# Reviewing a minibinder against MraZ

The target was the transcriptional regulator MraZ from Bacteroidota, or possibly one domain of it, and the binder was a helical miniprotein of 66 residues.

Target sequence: MLIFSGEIRATFDEKGRVVLPADYKNQMGGNVPGGQLAIEIDRYEKCLNVYTMDEWEKRILKFRSKLNLNNREHSKILDGILRKCRIIAVPENCRFTVPANFLEFAGITKEVVFTGQLERLRIWDANEYQSYAGSLTECDDSYEQKFGGEELD

Starting design: SISAEEAELLKGPMGWLVRILRELFSPSDYERIRDRLIAKVRARGGAITQNEAIDIAREVLRELSQ

Predicted starting complex, target first:
């Protein structure tokens, strides 16, 4: 089972390439399966989601009921997912290229943070991540003030 | 035959997407999707990238849905 965790800083070059951090490569089993990753524009946050092909397939197949071609809501769901995804080749040196429009969406220019989030990785612009991480700390502080270190029933 | 052409889709860069579509749709809807996918891949001479496969699938889904 793939489980990604932690935060690792990295830098995009002028050609839109970045190196997959070694820790995440190791957590995939020492290589990128099939030499490919699925990269997805996130629905809610200004970041990119990264999956192995197997994990991306599992994510899509969470639908238990069959889709119906004559149902516009069903076709819109799948079309929406597919329009925001690209398959990226990852060579042996793990330096891969991210499409320019994906970098633009995420506001990525140079400095980024890779974050692990269980079955997926995320790529954030470093400044965007600082804002996001600040919101997490504020939430943690509020939770601590209301629910403390004491066990809640 | 259609079975042989489906097998070629499953072996090629579209294979992962074809498996997903086959699982998500009823057999009759999947067959309509598959037949259109085959036609579009054939029209392109059979050589497509995985990202082209995504774009083709989106086109087929839009064409076949209302």
């Amino acid at each position: 089972m793939l489980i990604f965790s932690g935060e690792i800083r990295a830098t995009f070059d002028e050609k839109g390439r970045v190196v997959l951090p070694a820790d995440y490569k190791n957590q995939m089993g020492g290589n990128v399966p099939g030499g490919q990753l699925a990269i997805e524009i996130d629905r809610y946050e200004k970041c990119l989601n990264v999956y192995t092909m197997d994990e991306w397939e599992k994510r899509i197949l969470k639908f238990r009921s069959k889709l119906n071609l004559n149902n516009r809501e069903h076709s819109k769901i799948l079309d929406g997912i597919l329009r925001k995804c690209r398959i990226i080749a990852v060579p042996e040196n793990c330096r891969f290229t991210v499409p320019a429009n994906f970098l633009e969406f995420a506001g990525i220019t140079k400095e980024v943070v890779f974050t692990g989030q269980l079955e997926r990785l995320r790529i954030w612009d470093a400044n965007e991540y600082q804002s996001y991480a600040g919101s997490l700390t504020e939430c943690d502080d509020s939770y601590e003030q209301k629910f403390g270190g004491e066990e809640l029933d | 035959s259609i079975s042989a052409e489906e097998a070629e889709l499953l072996k090629g860069p579209m294979g992962w997407l074809v498996r997903i579509l086959r699982e998500l749709f009823s057999p009759s809807d999947y067959e309509r999707i598959r037949d259109r996918l085959i036609a579009k891949v054939r029209a392109r001479g059979g050589a497509i990238t995985q990202n082209e496969a995504i774009d083709i699938a989106r086109e087929v889904l839009r064409e076949l849905s209302q």

All structures and binding outcomes here are computed predictions, with no experimental measurements behind them.

The starting design met MraZ mainly through helices 2 and 4. On helix 2, Trp16, Ile20 and Leu24 lay along a largely hydrophobic surface that included the target's Trp56, Ile60, Leu61 and Leu78. Helix 4 covered the target's Leu82 and Ile87 and formed salt bridges with its Asp79 and Arg86. Each design was compared with the template, meaning the best sequence up to that point.

## The hydrophobic face and the helical bundle

Binder Leu17 only grazed target Leu82. The sequence containing L17F was predicted to bind more tightly, and it became the template. Phe17 made equally little contact, but binder Trp16 now reached target Leu82 and Glu57, and binder Arg19 formed a salt bridge with Glu57. Some other contacts lapsed, so the ring may have helped by repositioning its neighbours.

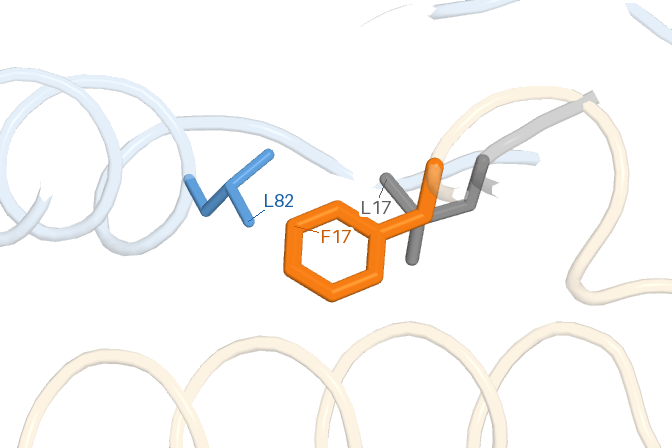
L17F beside target Leu82, with the old side chain in gray, the new one in orange and target residues in blue. The close-ups each come from a single predicted structure, whose polar contacts are dashed; a bond that most other predictions lack is treated as absent in the text.

R36K changed a helix 3 arginine that had no lasting contact with MraZ. There was reason to expect much weaker binding from it. The variant could not be placed reliably on the target, a result the contacts do not explain.

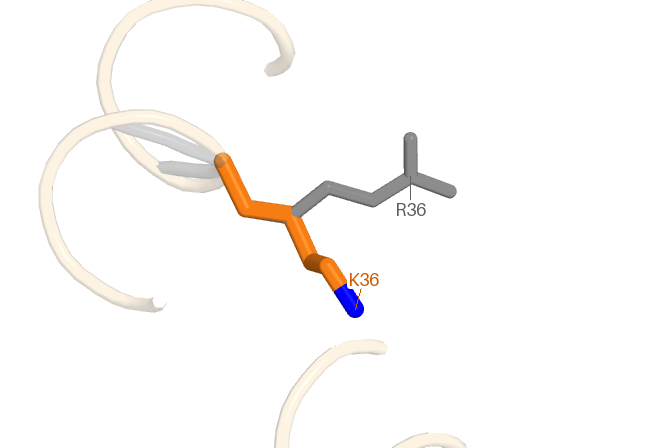
R36K overlaid on the template's pose, with no target residue near enough to draw.

Binder Arg58 formed a salt bridge with target Asp79 and lay against Leu82 and Arg83, despite sharing the latter's charge. What R58Y produced was far weaker predicted binding, with no dependable pose. Tyrosine cannot supply a positive charge, and losing the salt bridge was a plausible cause.

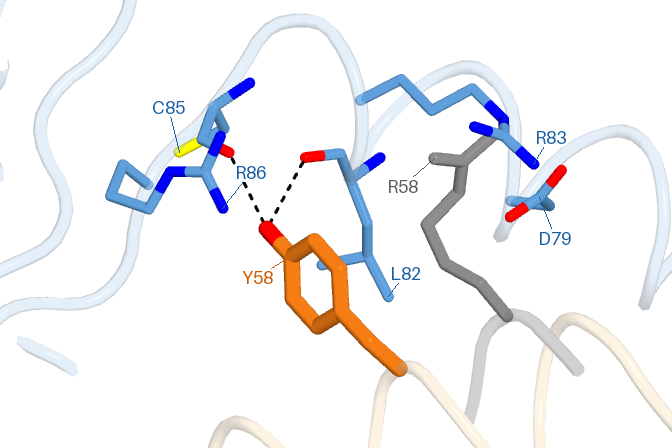
R58Y among target Asp79, Leu82, Arg83, Cys85 and Arg86.

The next design combined I20L, N51I and R58K. Ile20 had rested on target Ile60 and Leu78, Asn51 had brushed Arg86 and Ile87, and Arg58 had paired with Asp79. This sequence was predicted to bind far more loosely, and its placement was uncertain. Keeping a positive charge at position 58 was not enough here, though no single substitution could be blamed.

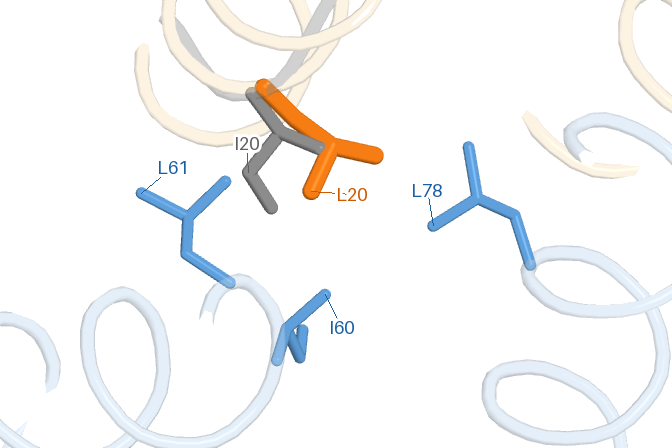
I20L overlaid on the template's pose, near target Ile60, Leu61 and Leu78.

## The Trp56 and Ile87 patch

Binder Trp16 spanned target Met53, Trp56, Glu57, Leu82 and Ile87. W16Y was expected to make binding neither stronger nor weaker, and was not adopted. Tyr16 kept the contacts with Met53, Trp56 and Glu57 and added backbone hydrogen bonds to Met53 and Glu57, while binder Phe17 reached Trp56 and Ile87. These gains probably offset the smaller ring.

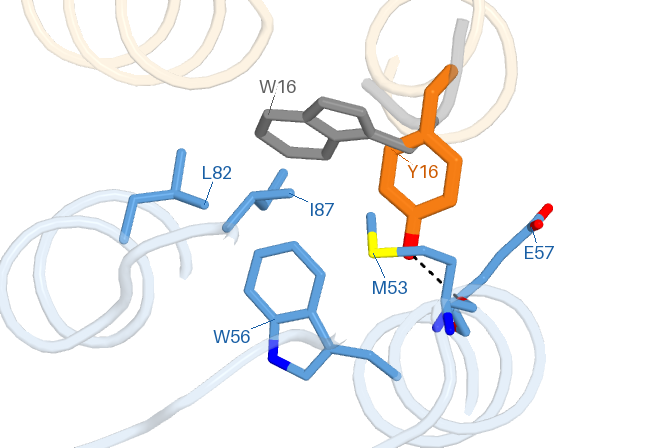
W16Y with target Met53, Trp56, Glu57, Leu82 and Ile87.

Binder Gln50, near the start of helix 4, touched target Gln36 and Ile87. Q50P produced tighter predicted binding and joined L17F in the template. Pro50 touched only Ile87, and binder Asn51 regained a hydrogen bond to that residue's backbone. Proline often suits a helix's first turn, and its rigidity may have steadied this end against the target's strand.

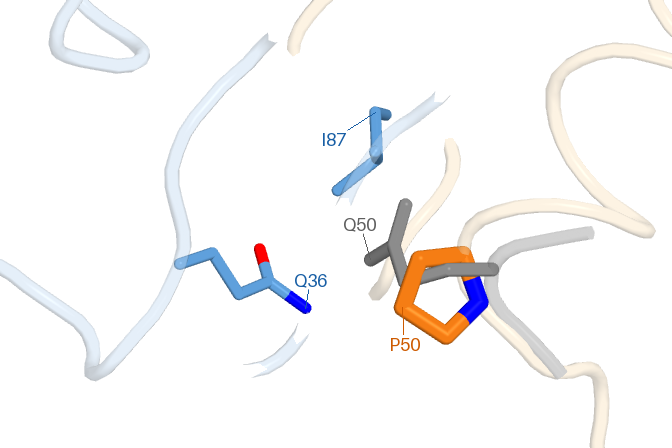
Q50P beside target Gln36 and Ile87.

## Helix 2 and the surrounding positions

Binder Leu21 had no regular partner on MraZ. The sequence containing L21F bound more loosely in the prediction and was set aside. Phe21 reached target Leu78, but binder Ile20 lost that same contact and Trp16 lost Leu82. The ring seemed to displace existing packing.

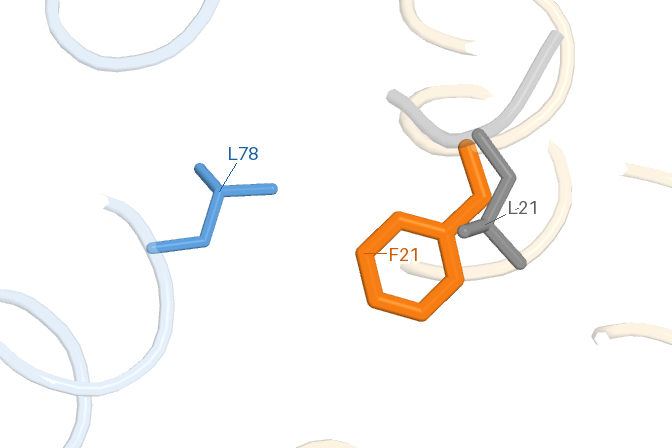
L21F next to target Leu78.

I20V, L64A and S65D were tried together. Ile20 had contacted target Ile60, Leu61 and Leu78; Leu64 had skimmed Arg72 and Ser75; and Ser65 had touched Lys76 and made a backbone hydrogen bond to Arg72. Binding was expected to stay about the same, and the template stood. Val20 kept isoleucine's partners, suggesting that a smaller branched side chain could serve. Ala64 still grazed Ser75, and Asp65 kept Lys76 but lost the hydrogen bond.

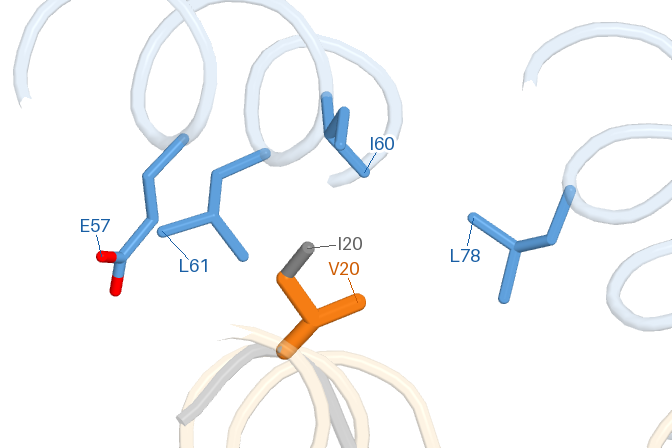
I20V with target Glu57, Ile60, Leu61 and Leu78.

L9M, G15A and R42E altered positions in helices 1, 2 and 3, all without sustained target contact. Together they produced tighter predicted binding, and all three entered the template. The new residues also stayed off the interface, although binder Ile20 gained target Glu57. Alanine favors a helix more than glycine does, so a steadier fold was conceivable, but the individual contributions were unknown.

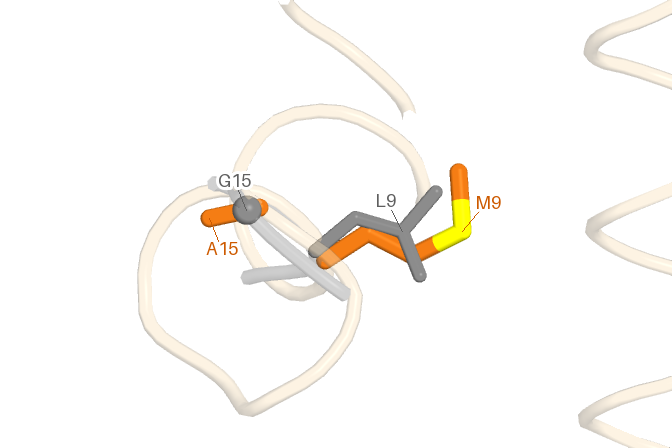
L9M and G15A, with no target residue close enough to show.

## The ends of the contact helices

Binder Pro50 sat against target Ile87. The sequence containing P50H was predicted to bind more loosely, so proline stayed. His50 left Ile87 and hydrogen bonded to target Gln36, while binder Asn51 lost its packing against Arg86. Both glutamine and histidine had reached Gln36, which suggested that this contact was worth less than proline's shape.

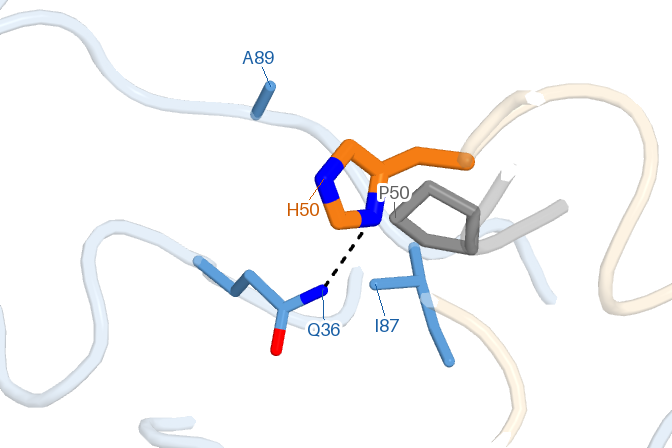
P50H near target Gln36, Ile87 and Ala89.

Binder Leu24 nestled among target Leu61, Phe63, Arg64 and Leu78. There was reason to expect weaker binding from L24K. Lys24 hydrogen bonded to the backbone of target Arg64 and Leu67 but gave up the hydrophobic partners, and binder Arg19 lost its salt bridge. A charged tip probably suited this greasy pocket poorly.

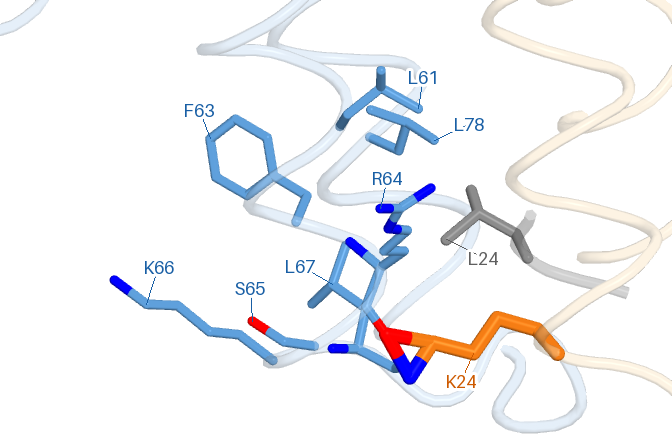
L24K among target Leu61, Phe63, Arg64, Leu67 and Leu78.

Another design combined I20F, F25L and L64Y. Ile20 had touched target Glu57, Ile60, Leu61 and Leu78, Phe25 had leaned on Asn71, and Leu64 had lain at the edge of Arg72 and Ser75. The combination produced weaker predicted binding. Phe20 traded Glu57 for target Arg64, Leu25 just reached Leu69, and Tyr64 made a backbone hydrogen bond to Arg72. The cost could not be divided among them.

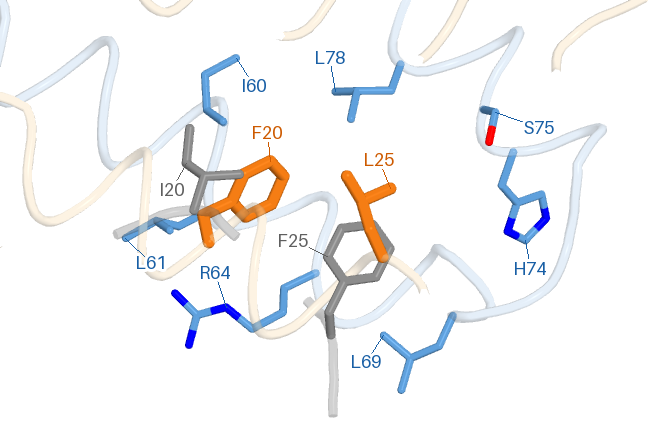
I20F and F25L with target Ile60, Leu61, Arg64, Leu69, His74 and Leu78.

N51D, I54F and S65P all fell in helix 4. Asn51 and Ile54 had covered target Arg86 and Ile87, with Asn51 bonding to the Ile87 backbone and Ile54 also meeting Trp56; Ser65 had engaged Arg72 and Lys76. This sequence was predicted to bind far more loosely and yielded no credible pose. A lost hydrogen bond donor, a crowding ring or a disrupted helix end could each have contributed.

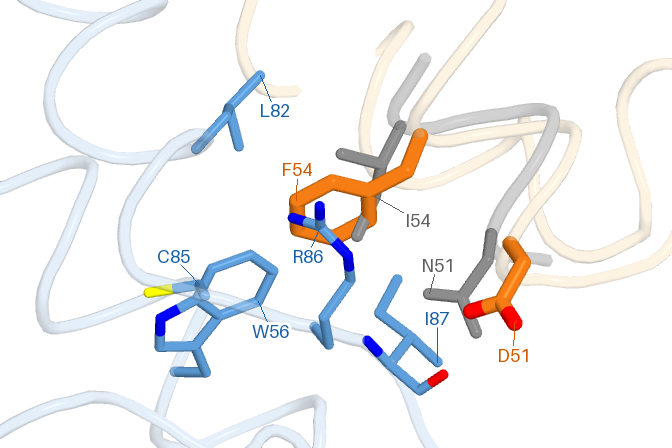
I54F and N51D near target Trp56, Leu82, Cys85, Arg86 and Ile87.

## Charge pairs and the central groove

Binder Glu23 rested on target Leu61 and formed a salt bridge with Arg64. E23K was expected to make binding much weaker. Lys23 paired instead with target Glu57, already the partner of binder Arg19. That new salt bridge apparently could not repay the loss of Arg64 and the disturbed packing of binder Trp16 and Ile20.

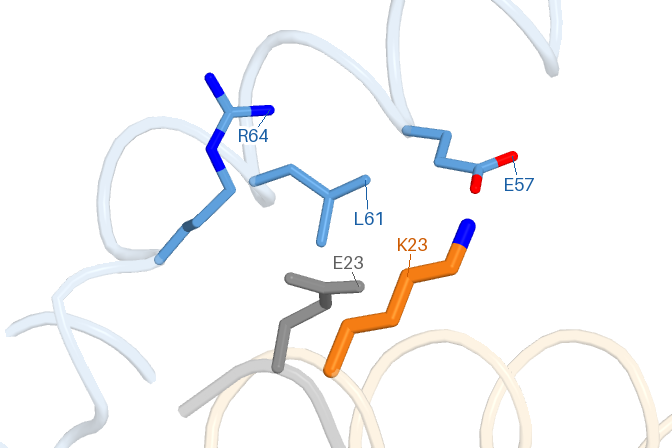
E23K with target Glu57, Leu61 and Arg64.

The binder's Leu61 lay across target Ser75, Leu78 and Asp79. What L61N produced was much weaker predicted binding. Asn61 hydrogen bonded to the Ser75 backbone but no longer reached Leu78 or Asp79. The polar amide was probably a poor replacement for leucine's hydrophobic cover.

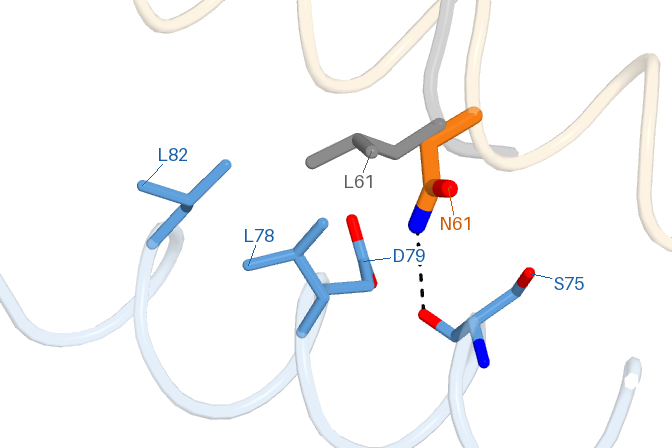
L61N beside target Ser75, Leu78, Asp79 and Leu82.

Binder Arg19 lay along target Glu57 and formed a salt bridge with it. The sequence containing R19N was predicted to bind more loosely. Asn19 hardly reached the glutamate, and the salt bridge between binder Asp55 and target Arg86 also disappeared. The position likely needed arginine's length, its charge or both.

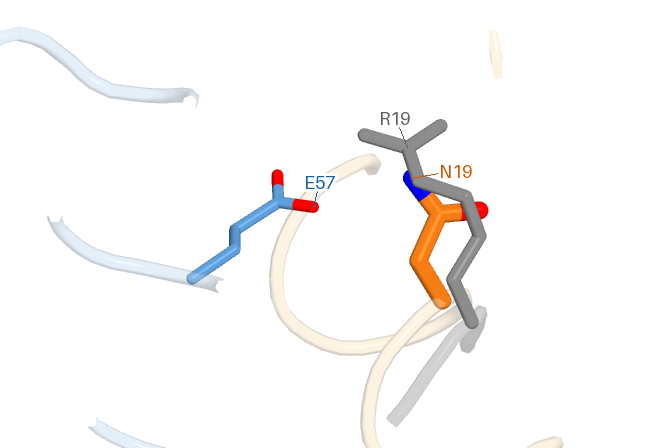
R19N opposite target Glu57.

## The rim around Asn71 and Ser75

R32K, A57S and L64M came as a set. Arg32 had stayed clear of the target, Ala57 had brushed Leu82, and Leu64 had brushed Arg72 and Ser75. There was reason to expect binding neither stronger nor weaker, and the template was retained. The replacements kept the same marginal or absent contacts, consistent with modest changes at the periphery.

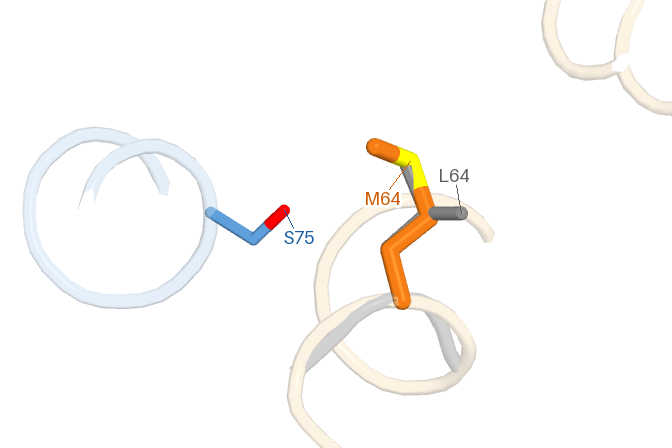
L64M near target Ser75.

Binder Phe25, in the loop after helix 2, leaned on target Asn71. On its own, F25L produced far weaker predicted binding. Leu25 turned to target Leu69, binder Leu24 lost Phe63, and binder Glu23 lost its salt bridge with Arg64. The ring may have held this loop in register, which would also fit the decline of the earlier combination containing F25L.

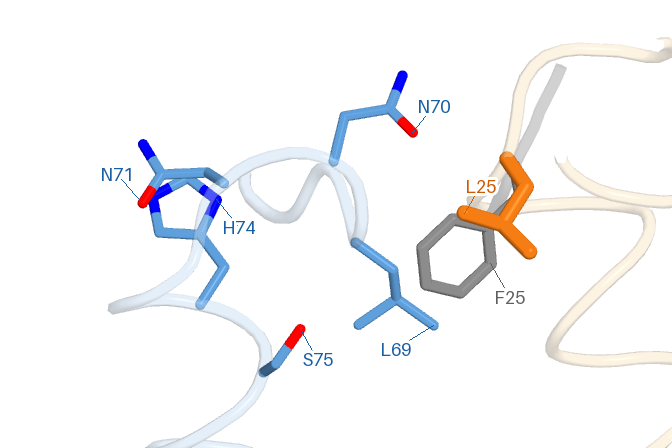
F25L with target Leu69, Asn70, Asn71, His74 and Ser75.

Binder Leu64 made only glancing contact with target Arg72 and Ser75. The sequence containing L64F was predicted to bind more loosely. Phe64 merely skimmed target Asn71 and Ser75, while farther away binder Asn51 lost its packing against Ile87 and Ile54 lost Trp56. Aromatic bulk may have shifted helix 4; the combination with tyrosine here had also declined, whereas those with alanine or methionine had not.

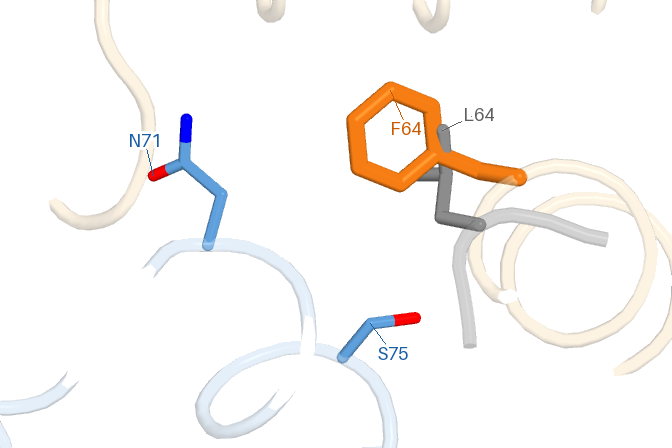
L64F near target Asn71 and Ser75.

## The complete interface

The best design carried L9M, G15A, L17F, R42E and Q50P, and was predicted to bind far more tightly than the start, with a confidently modelled interface.

Final design: SISAEEAEMLKGPMAWFVRILRELFSPSDYERIRDRLIAKVEARGGAITPNEAIDIAREVLRELSQ

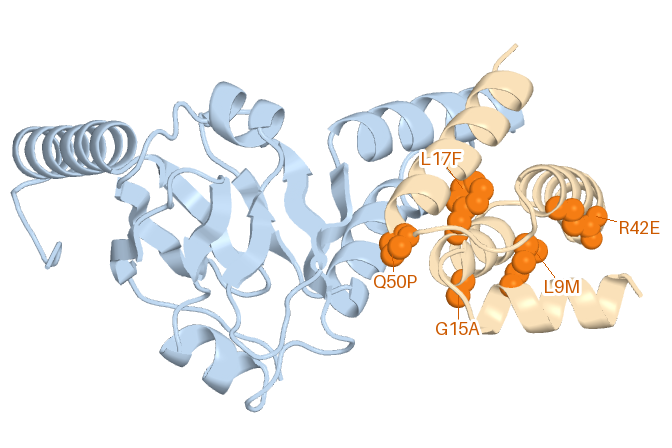
The final complex, with the target in pale blue, the binder in pale orange and side chains that differ from the start as orange spheres.

The predictions favored a hydrophobic centre: an aromatic residue at binder position 16 against target Trp56, a branched aliphatic one at 20, and leucines at 24 and 61 around target Leu78. They preferred phenylalanine at 17 and 25, and proline at 50. Binder Asn51 and Ile54 completed the contact with target Ile87, though neither was changed alone.

Around that centre, they favored complementary charges: binder Arg19 to target Glu57, Glu23 to Arg64, and Arg58 to Asp79. Binder Asp55 also paired with target Arg86 but was never varied. Away from the interface, the models favored Met9, Ala15 and Glu42 as a group, and arginine over lysine at 36.

They disfavored polar replacements for the leucines at 24 and 61, charge reversal at 23, and aromatic rings at 21, 58 or 64. A new hydrogen bond or salt bridge did not improve predicted binding when it came at the expense of established packing.